# Nanobody mutations at the interface with HigA

The target was killer suppression protein HigA from the FCB group.

Target sequence: MKITYKNKKLEKSLTDDKELIKTYGELAKKIKQRVKELTEADSLLVISQLPALRLHPYKGNRIGEWSIDIKENWRIIFEIAQDPIPKQDGGGVNLLLITAIEVVSVEDPH

Starting nanobody, numbered sequentially rather than by an antibody scheme: QVQLVESGGGLVQAEGSLRLSCLVSGDTSDAFYMGWYRQAPGKQREFVARIKVDGSTTYADSVRGRFTISKDNSKKTLYLQMGSLQPEDTAVYYCRLRGPASYWGQGTQVTVSS

The two are predicted to dock like this:
Amino acid sequence: MKITYKNKKLEKSLTDDKELIKTYGELAKKIKQRVKELTEADSLLVISQLPALRLHPYKGNRIGEWSIDIKENWRIIFEIAQDPIPKQDGGGVNLLLITAIEVVSVEDPH
Amino acid sequence: QVQLVESGGGLVQAEGSLRLSCLVSGDTSDAFYMGWYRQAPGKQREFVARIKVDGSTTYADSVRGRFTISKDNSKKTLYLQMGSLQPEDTAVYYCRLRGPASYWGQGTQVTVSS
């Protein structure tokens, strides 16, 4: 998929190997694997078929944000970059047609 | 059927201040965030600031520390407080509501003279 980033600092921390290791330490290898999986997937549907990633949307105060797991409690948070967002019949998101996302954070919810 | 109407644009001297307003009408229950964009003559529209449902804000690097986005839910109004204005801030400023699709206002002109 096409991957963009909320800002240049975040982009460097996820795409530059030196900054990735400096920022995330022991998580760096798994984060690099997750970014590669996002980049190589043709659509969000492919990501949904990877059980370890536990792809899901947020609701309420974080509506519009989505999550995938890195490991333990660590997650990559992103938004769908397409406007309008492709929908399937019945009004849900059409994951097959989601081909562009923007990464907004890497976080531990605790 | 969301409508956005910007106001508060005008001519201001460099280092001056201006406050933009965006009046929102219609159903906003599925909105992810609201924001401000701008387009200078001969340039592409660029991001300025956004505010999410939880009140968290994001700014373009070029305006960080000079501009403040805020909202008043009781008045259904989005604001952009612009301080330390420079000639390069001259643009048409657009209000955006982003949900599953986006709604845009018609824009308000801001002109900063030197």
């Amino acid at each position: 998929m096409k991957i963009t980033y909320k800002n240049k600092k975040l982009e460097k921390s996820l795409t530059d190997d030196k900054e990735l290791i400096k920022t995330y330490g022991e998580l760096a290898k798994k984060i690099k694997q997750r970014v590669k999986e996002l980049t190589e997937a043709d659509s969000l549907l492919v990501i949904s078929q990877l059980p370890a990633l536990r792809l899901h949307p947020y609701k309420g105060n974080r509506i519009g944000e989505w999550s995938i797991d890195i490991k333990e409690n660590w997650r990559i948070i992103f938004e769908i970059a397409q406007d309008p967002i492709p929908k399937q019949d019945g009004g849900g998101v059409n994951l097959l047609l989601i081909t562009a996302i923007e990464v907004v954070s890497v976080e531990d919810p605790h | 059927q969301v409508q956005l109407v910007e106001s508060g644009g005008g001519l201001v001297q460099a280092e001056g201040s201006l406050r933009l307003s965006c009046l929102v009408s219609g159903d906003t229950s599925d909105a992810f965030y609201m924001g401000w964009y701008r387009q200078a003559p001969g340039k592409q529209r660029e991001f300025v600031a956004r505010i999410k449902v939880d009140g968290s804000t994001t700014y373009a690097d070029s305006v960080r520390g000079r501009f403040t986005i805020s909202k008043d839910n009781s008045k259904k109004t989005l604001y952009l407080q612009m301080g330390s204005l420079q000639p390069e801030d001259t643009a048409v400023y657009y209000c955006r509501l982003r949900g599953p699709a986006s709604y845009w206002g018609q824009g308000t002109q801001v002109t900063v003279s030197s």

All structures were predicted, and all outcomes came from comparing computed interface scores, not from measurement.

## 1. Candidate S102A

In the starting nanobody, CDR3 residue S102 hydrogen-bonded to target D83 through both its backbone and its side chain. Replacing it with alanine was predicted to impair binding severely. The candidate could not be placed reliably on the target, suggesting that the serine hydroxyl was an important partner for the D83 carboxylate. The starting design remained the current lead.

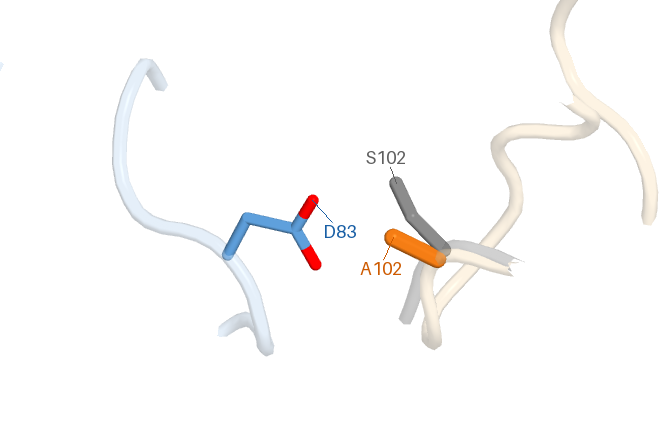
S102A is overlaid on the earlier design's pose near target D83, with the old side chain in gray, the new one in orange and the target in blue. Dashes in these pictures mark polar contacts in a single prediction; the text follows the consensus of the predictions, so the two can differ.

## 2. Candidate F32W

F32W enlarged a CDR1 ring that rested against target I63, G64 and I85. The modelled interaction became much weaker than that of the current lead. No convincing binding arrangement emerged, possibly because the bulkier indole fitted this nonpolar patch less well than phenylalanine did.

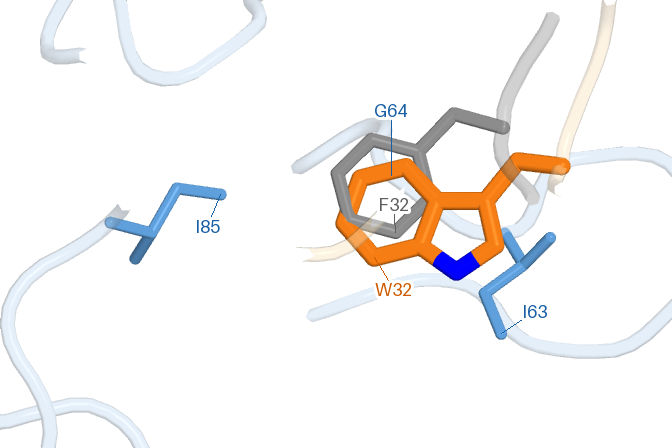
F32W is shown with target I63, G64 and I85.

## 3. Candidate K52D

CDR2 residue K52, which formed salt bridges with target E65 and E79, was changed to aspartate. By the score, this candidate was far inferior to the current lead. Its placement was uncertain, but reversing the charge beside two glutamates probably turned attraction into repulsion.

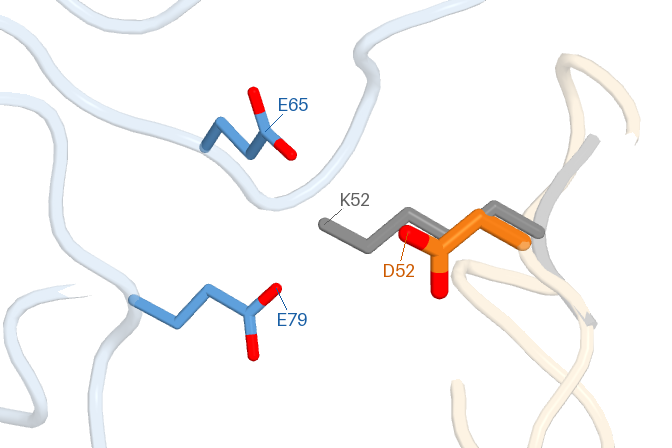
K52D is superimposed on the earlier design's pose beside target E65 and E79.

## 4. Candidate R98S

Serine replaced CDR3 residue R98, which hydrogen-bonded to the backbone of target I80 and Q82 and lay against target D83 in a salt bridge. The candidate was predicted to bind far more weakly than the current lead, and no dependable complex was obtained. Serine, short and uncharged, presumably could neither reach the target backbone nor pair with the carboxylate as arginine had.

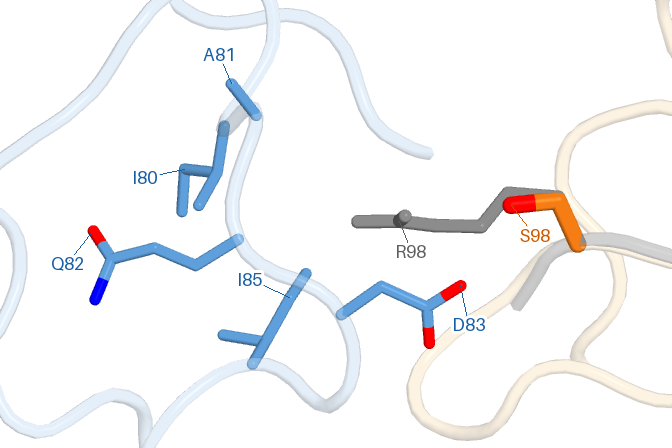
R98S is laid onto the earlier design's pose with target I80, A81, Q82, D83 and I85.

## 5. Candidate S102G

S102G removed the side chain of the nanobody serine that hydrogen-bonded to target D83. Relative to the current lead, the modelled interaction weakened sharply, and the binding orientation was poorly defined. Glycine may have loosened CDR3, although loss of the hydroxyl, shared with alanine, was the simpler explanation.

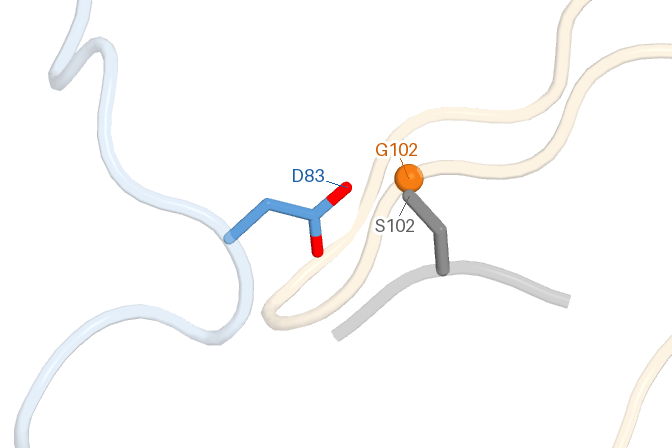
S102G is shown next to target D83.

## 6. Candidate P100Y

CDR3 residue P100, whose backbone hydrogen-bonded to that of target I85, was mutated to tyrosine. This was predicted to improve binding. Y100 kept the backbone bond and also packed against target I85 and K87. The gain probably came from the aromatic ring covering the isoleucine and the aliphatic part of the lysine. The candidate became the current lead, and P100Y was carried forward.

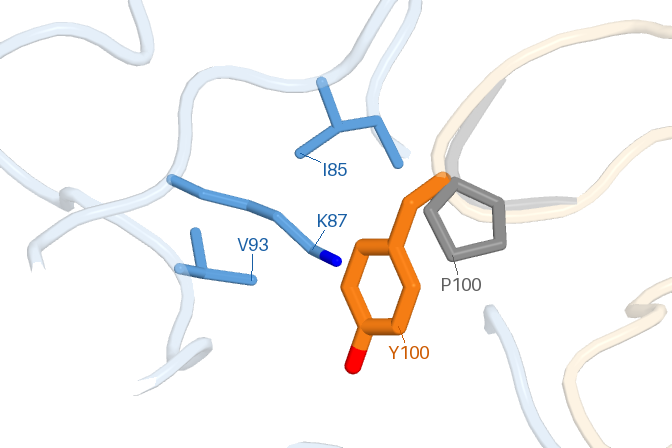
P100Y is shown among target I85, K87 and V93.

## 7. Candidate R96F

R96F put an aromatic ring in place of a CDR3 arginine that formed a salt bridge with target D83. The score placed this candidate far below the current lead. F96 made no consistent contact with the target. The lost charge pair was the likely cause, implying that nanobody R98 and S102 could not compensate at D83.

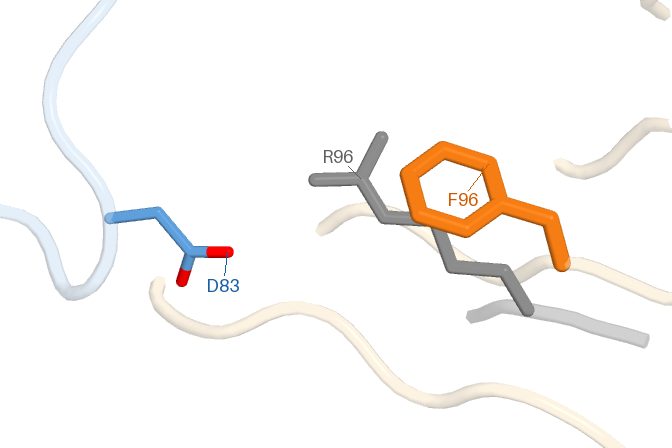
R96F is shown beside target D83.

## 8. Candidate Y33T

Threonine was substituted for CDR1 residue Y33, which only grazed target E79. Much weaker binding was predicted than for the current lead. T33 had no persistent target contact, and other nanobody residues lost interactions: R50 its salt bridge with E79, T58 its hydrogen bond to target K6, and R98 its packing against target D83. The tyrosine may therefore have braced the surrounding side chains despite contributing little direct contact.

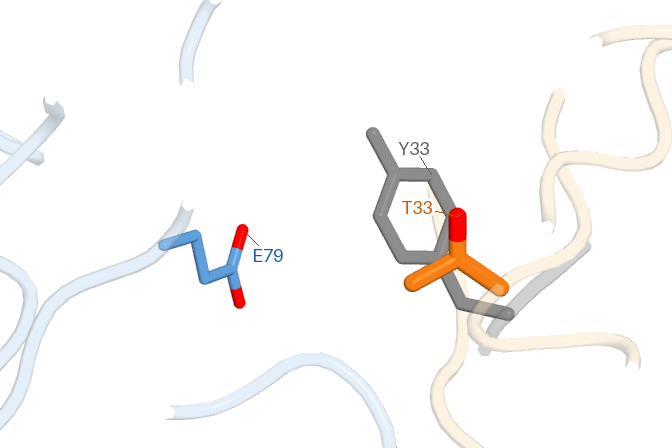
Y33T is shown with target E79.

## 9. Candidate F32Y

F32Y added a hydroxyl to the CDR1 ring lying on target I63, G64 and I85. The mutation was predicted to impair binding greatly relative to the current lead. Y32 touched the same residues, so the contacts did not explain the result. One possibility was the cost of placing a polar group against a nonpolar surface.

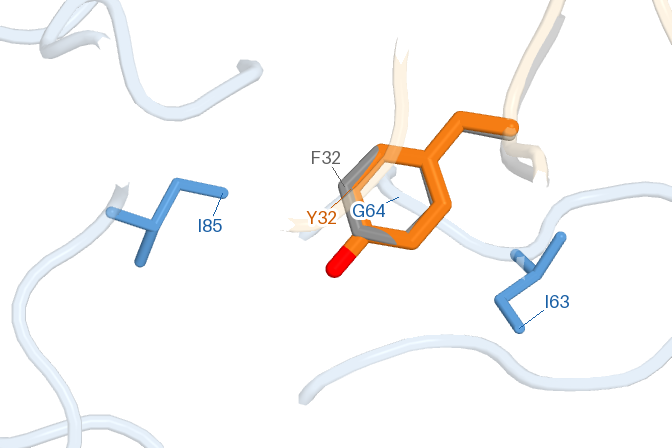
F32Y is shown against target I63, G64 and I85.

## 10. Candidate S102A with Y100 present

Alanine again replaced nanobody S102, a hydrogen-bond partner of target D83, this time in the current lead carrying P100Y. The modelled interaction became far weaker. As before, no trustworthy arrangement was found, suggesting that the added packing of Y100 could not offset the missing hydroxyl.

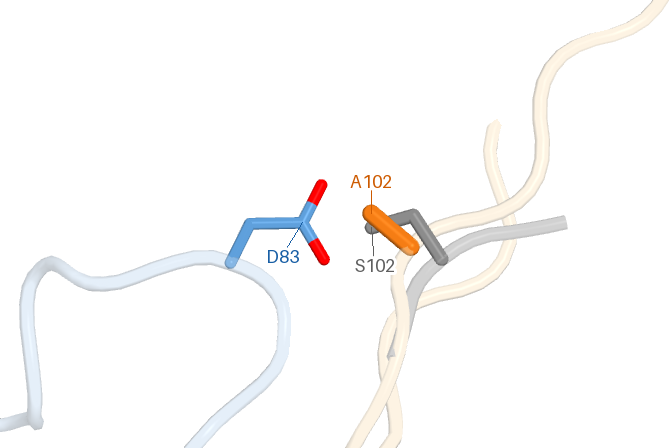
S102A is shown near target D83.

## 11. Candidate F32W with Y100 present

Tryptophan was also revisited at nanobody F32, which still packed against target I63, G64 and I85. This candidate was markedly inferior to the current lead by the score. W32 reached the same patch, but CDR2 lost the salt bridge from K52 to target E79, the packing of V53 on target N61, and the hydrogen bond from T58 to target K6. Accommodating the larger ring may have shifted the nanobody enough to disturb these contacts.

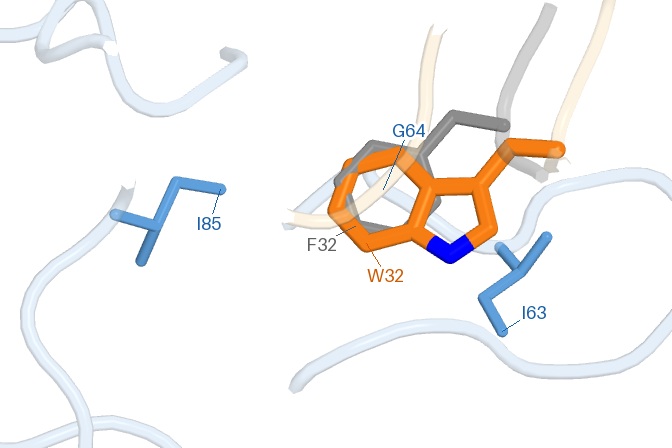
F32W is shown alongside target I63, G64 and I85.

## 12. Candidate T58E

CDR2 residue T58, which packed against target K6 and hydrogen-bonded to it, was changed to glutamate. Predicted binding was essentially unchanged. E58 retained the packing and formed a salt bridge with K6 in place of the hydrogen bond. The exchange seemed roughly even, perhaps because desolvating the charges offset their attraction. The mutation was not carried forward.

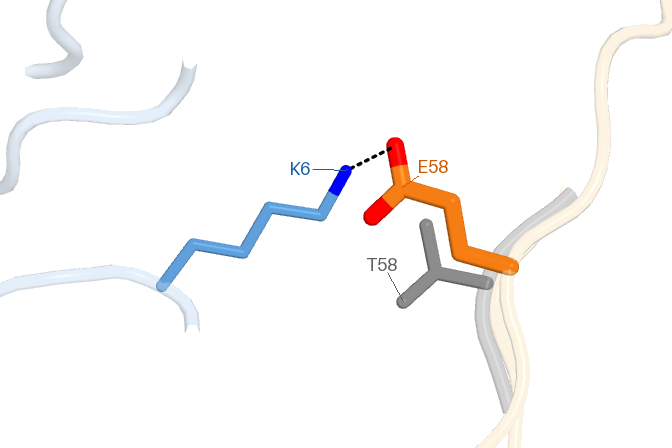
T58E is shown with target K6.

## 13. Candidate T58R

T58R placed a long, positive side chain at the same nanobody position, where threonine contacted target K6. The candidate was predicted to bind more tightly than the current lead. R58 still lay against K6 and now formed a salt bridge with target E102, while nanobody R50 no longer sat close to the like charge of K6. Both the reach to a new acidic partner and the reduced repulsion may have helped. This design, carrying T58R and P100Y, became the current lead.

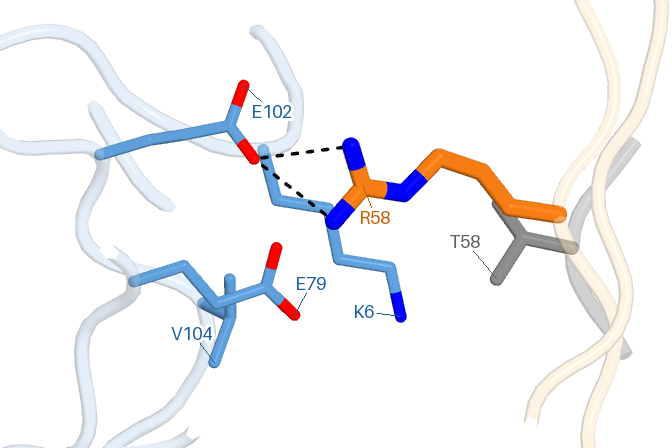
T58R is shown with target K6, E79, E102 and V104.

## 14. Candidate R98Y

Tyrosine replaced nanobody R98, the arginine engaging target D83 and the backbone of I80 and Q82. The modelled interaction was much weaker than in the current lead. Y98 made only glancing contact with D83, and the backbone hydrogen bonds from nanobody Y100 to target I85 and from nanobody S102 to D83 disappeared. A new hydrogen bond between nanobody Y33 and target E79 did not compensate. R98 thus appeared to hold the neighbouring stretch of CDR3 in position, which a large neutral ring could not do.

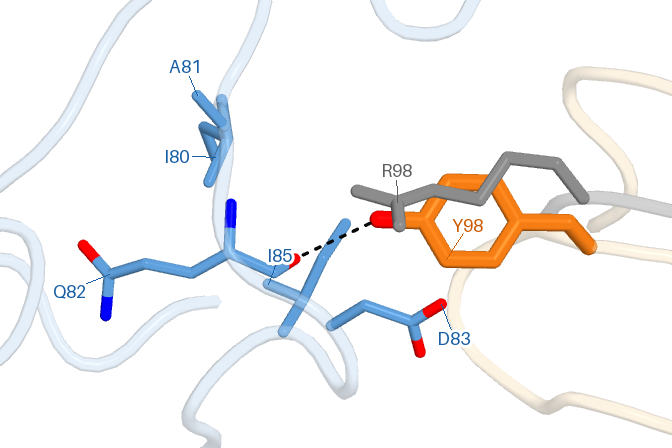
R98Y is shown beside target I80, A81, Q82, D83 and I85.

## 15. Candidate A101S

A101S added a hydroxyl to the small CDR3 residue resting on target P84. By the score, the candidate was on a par with the current lead. S101 packed against P84 as alanine had, and its hydroxyl gained no target partner, which probably explained the lack of effect. The current lead kept A101.

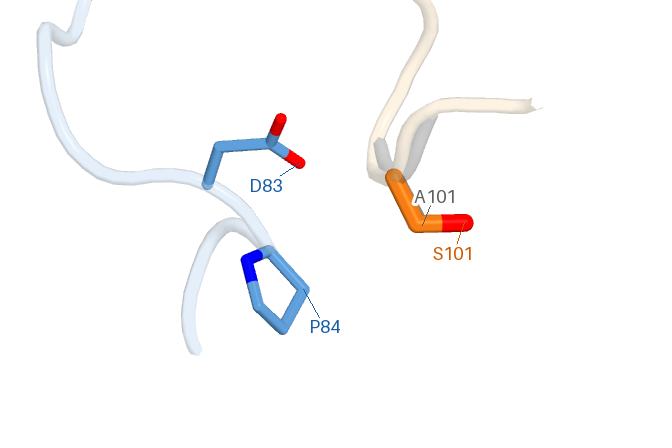
A101S is shown with target D83 and P84.

## 16. Candidate S102I

Nanobody S102, hydrogen-bonded to target D83, was exchanged for the branched, nonpolar isoleucine. A large impairment of binding was predicted against the current lead, and the complex could not be modelled with confidence. Crowding may have contributed, but the similar outcomes with alanine and glycine pointed to the missing hydroxyl as the common cause.

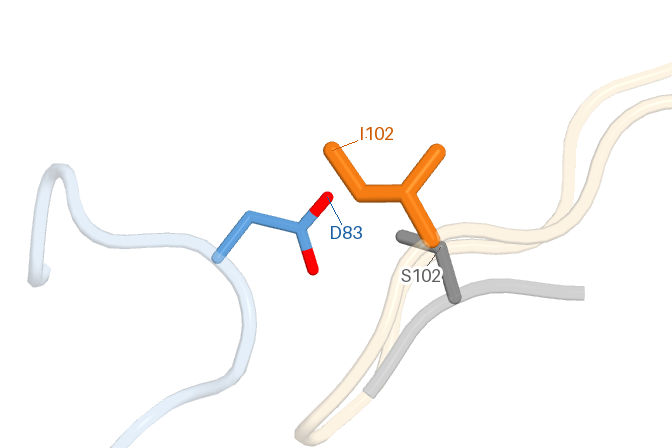
S102I is shown beside target D83.

## 17. Candidate Y100K

Lysine was introduced at nanobody Y100, which packed against target I85 and K87 and shared a backbone hydrogen bond with I85. This candidate was predicted to bind much more weakly than the current lead and had no well-defined position on the target. Loss of the ring was unlikely to be the whole reason, since proline had been tolerated here. A positive charge near K87 may have added repulsion.

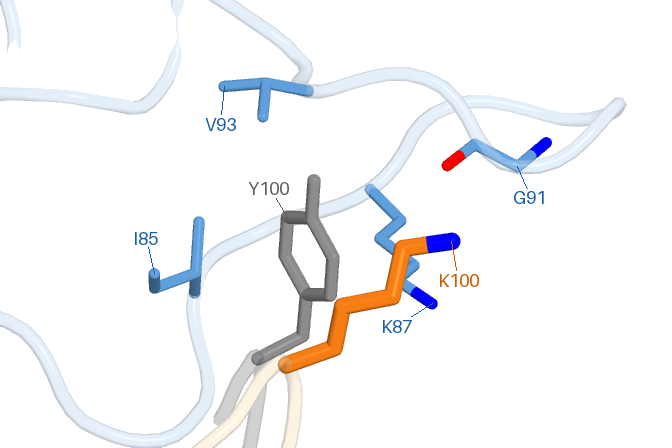
Y100K is overlaid on the earlier design's pose with target I85, K87, G91 and V93.

## 18. Candidate R98N

R98N substituted a short amide for the nanobody arginine that bonded to target I80, Q82 and D83. The result was far inferior to the current lead by the score, and no reliable binding mode emerged. Although asparagine can donate hydrogen bonds, it lacks the long, charged side chain whose loss probably also explained the serine and tyrosine outcomes.

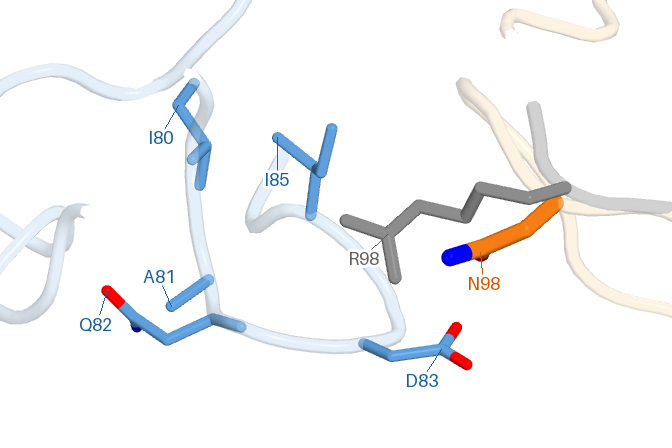
R98N is superimposed on the earlier design's pose near target I80, A81, Q82, D83 and I85.

## Final design and predicted preferences of HigA

The best design combined T58R and P100Y. It was far superior to the starting nanobody by the score, and its interface was predicted with confidence.

Final sequence: QVQLVESGGGLVQAEGSLRLSCLVSGDTSDAFYMGWYRQAPGKQREFVARIKVDGSTRYADSVRGRFTISKDNSKKTLYLQMGSLQPEDTAVYYCRLRGYASYWGQGTQVTVSS

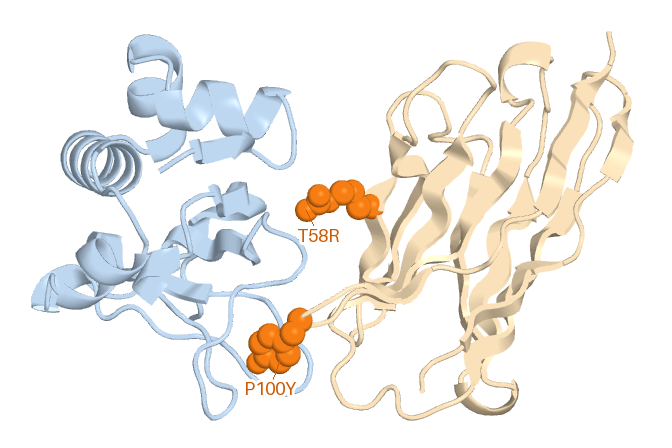
The final complex is shown with the target in pale blue, the nanobody in pale orange and the side chains changed by T58R and P100Y as orange spheres.

The predictions favored a CDR3 organized around target D83, with arginines at nanobody positions 96 and 98 and serine at 102. R98 also secured the adjoining target backbone. Tyrosine at nanobody position 100 added packing against target I85 and K87, while either alanine or serine at 101 suited target P84.

In CDR2, the predictions favored positive side chains facing the target's glutamates: K52 for E65 and E79, and R58 for E102. Nanobody R50 also paired with E79, and V53 and D54 rested on target N61, but these positions were not varied. In CDR1, phenylalanine at 32 suited the target patch of I63, G64 and I85, and Y33 appeared to support neighbouring contacts.

The changes to avoid in the nanobody, according to the predictions, were removing the charge at 96 or 98, reversing it at 52, losing the hydroxyl at 102, enlarging or hydroxylating the ring at 32, shrinking Y33 to threonine, and placing lysine at 100.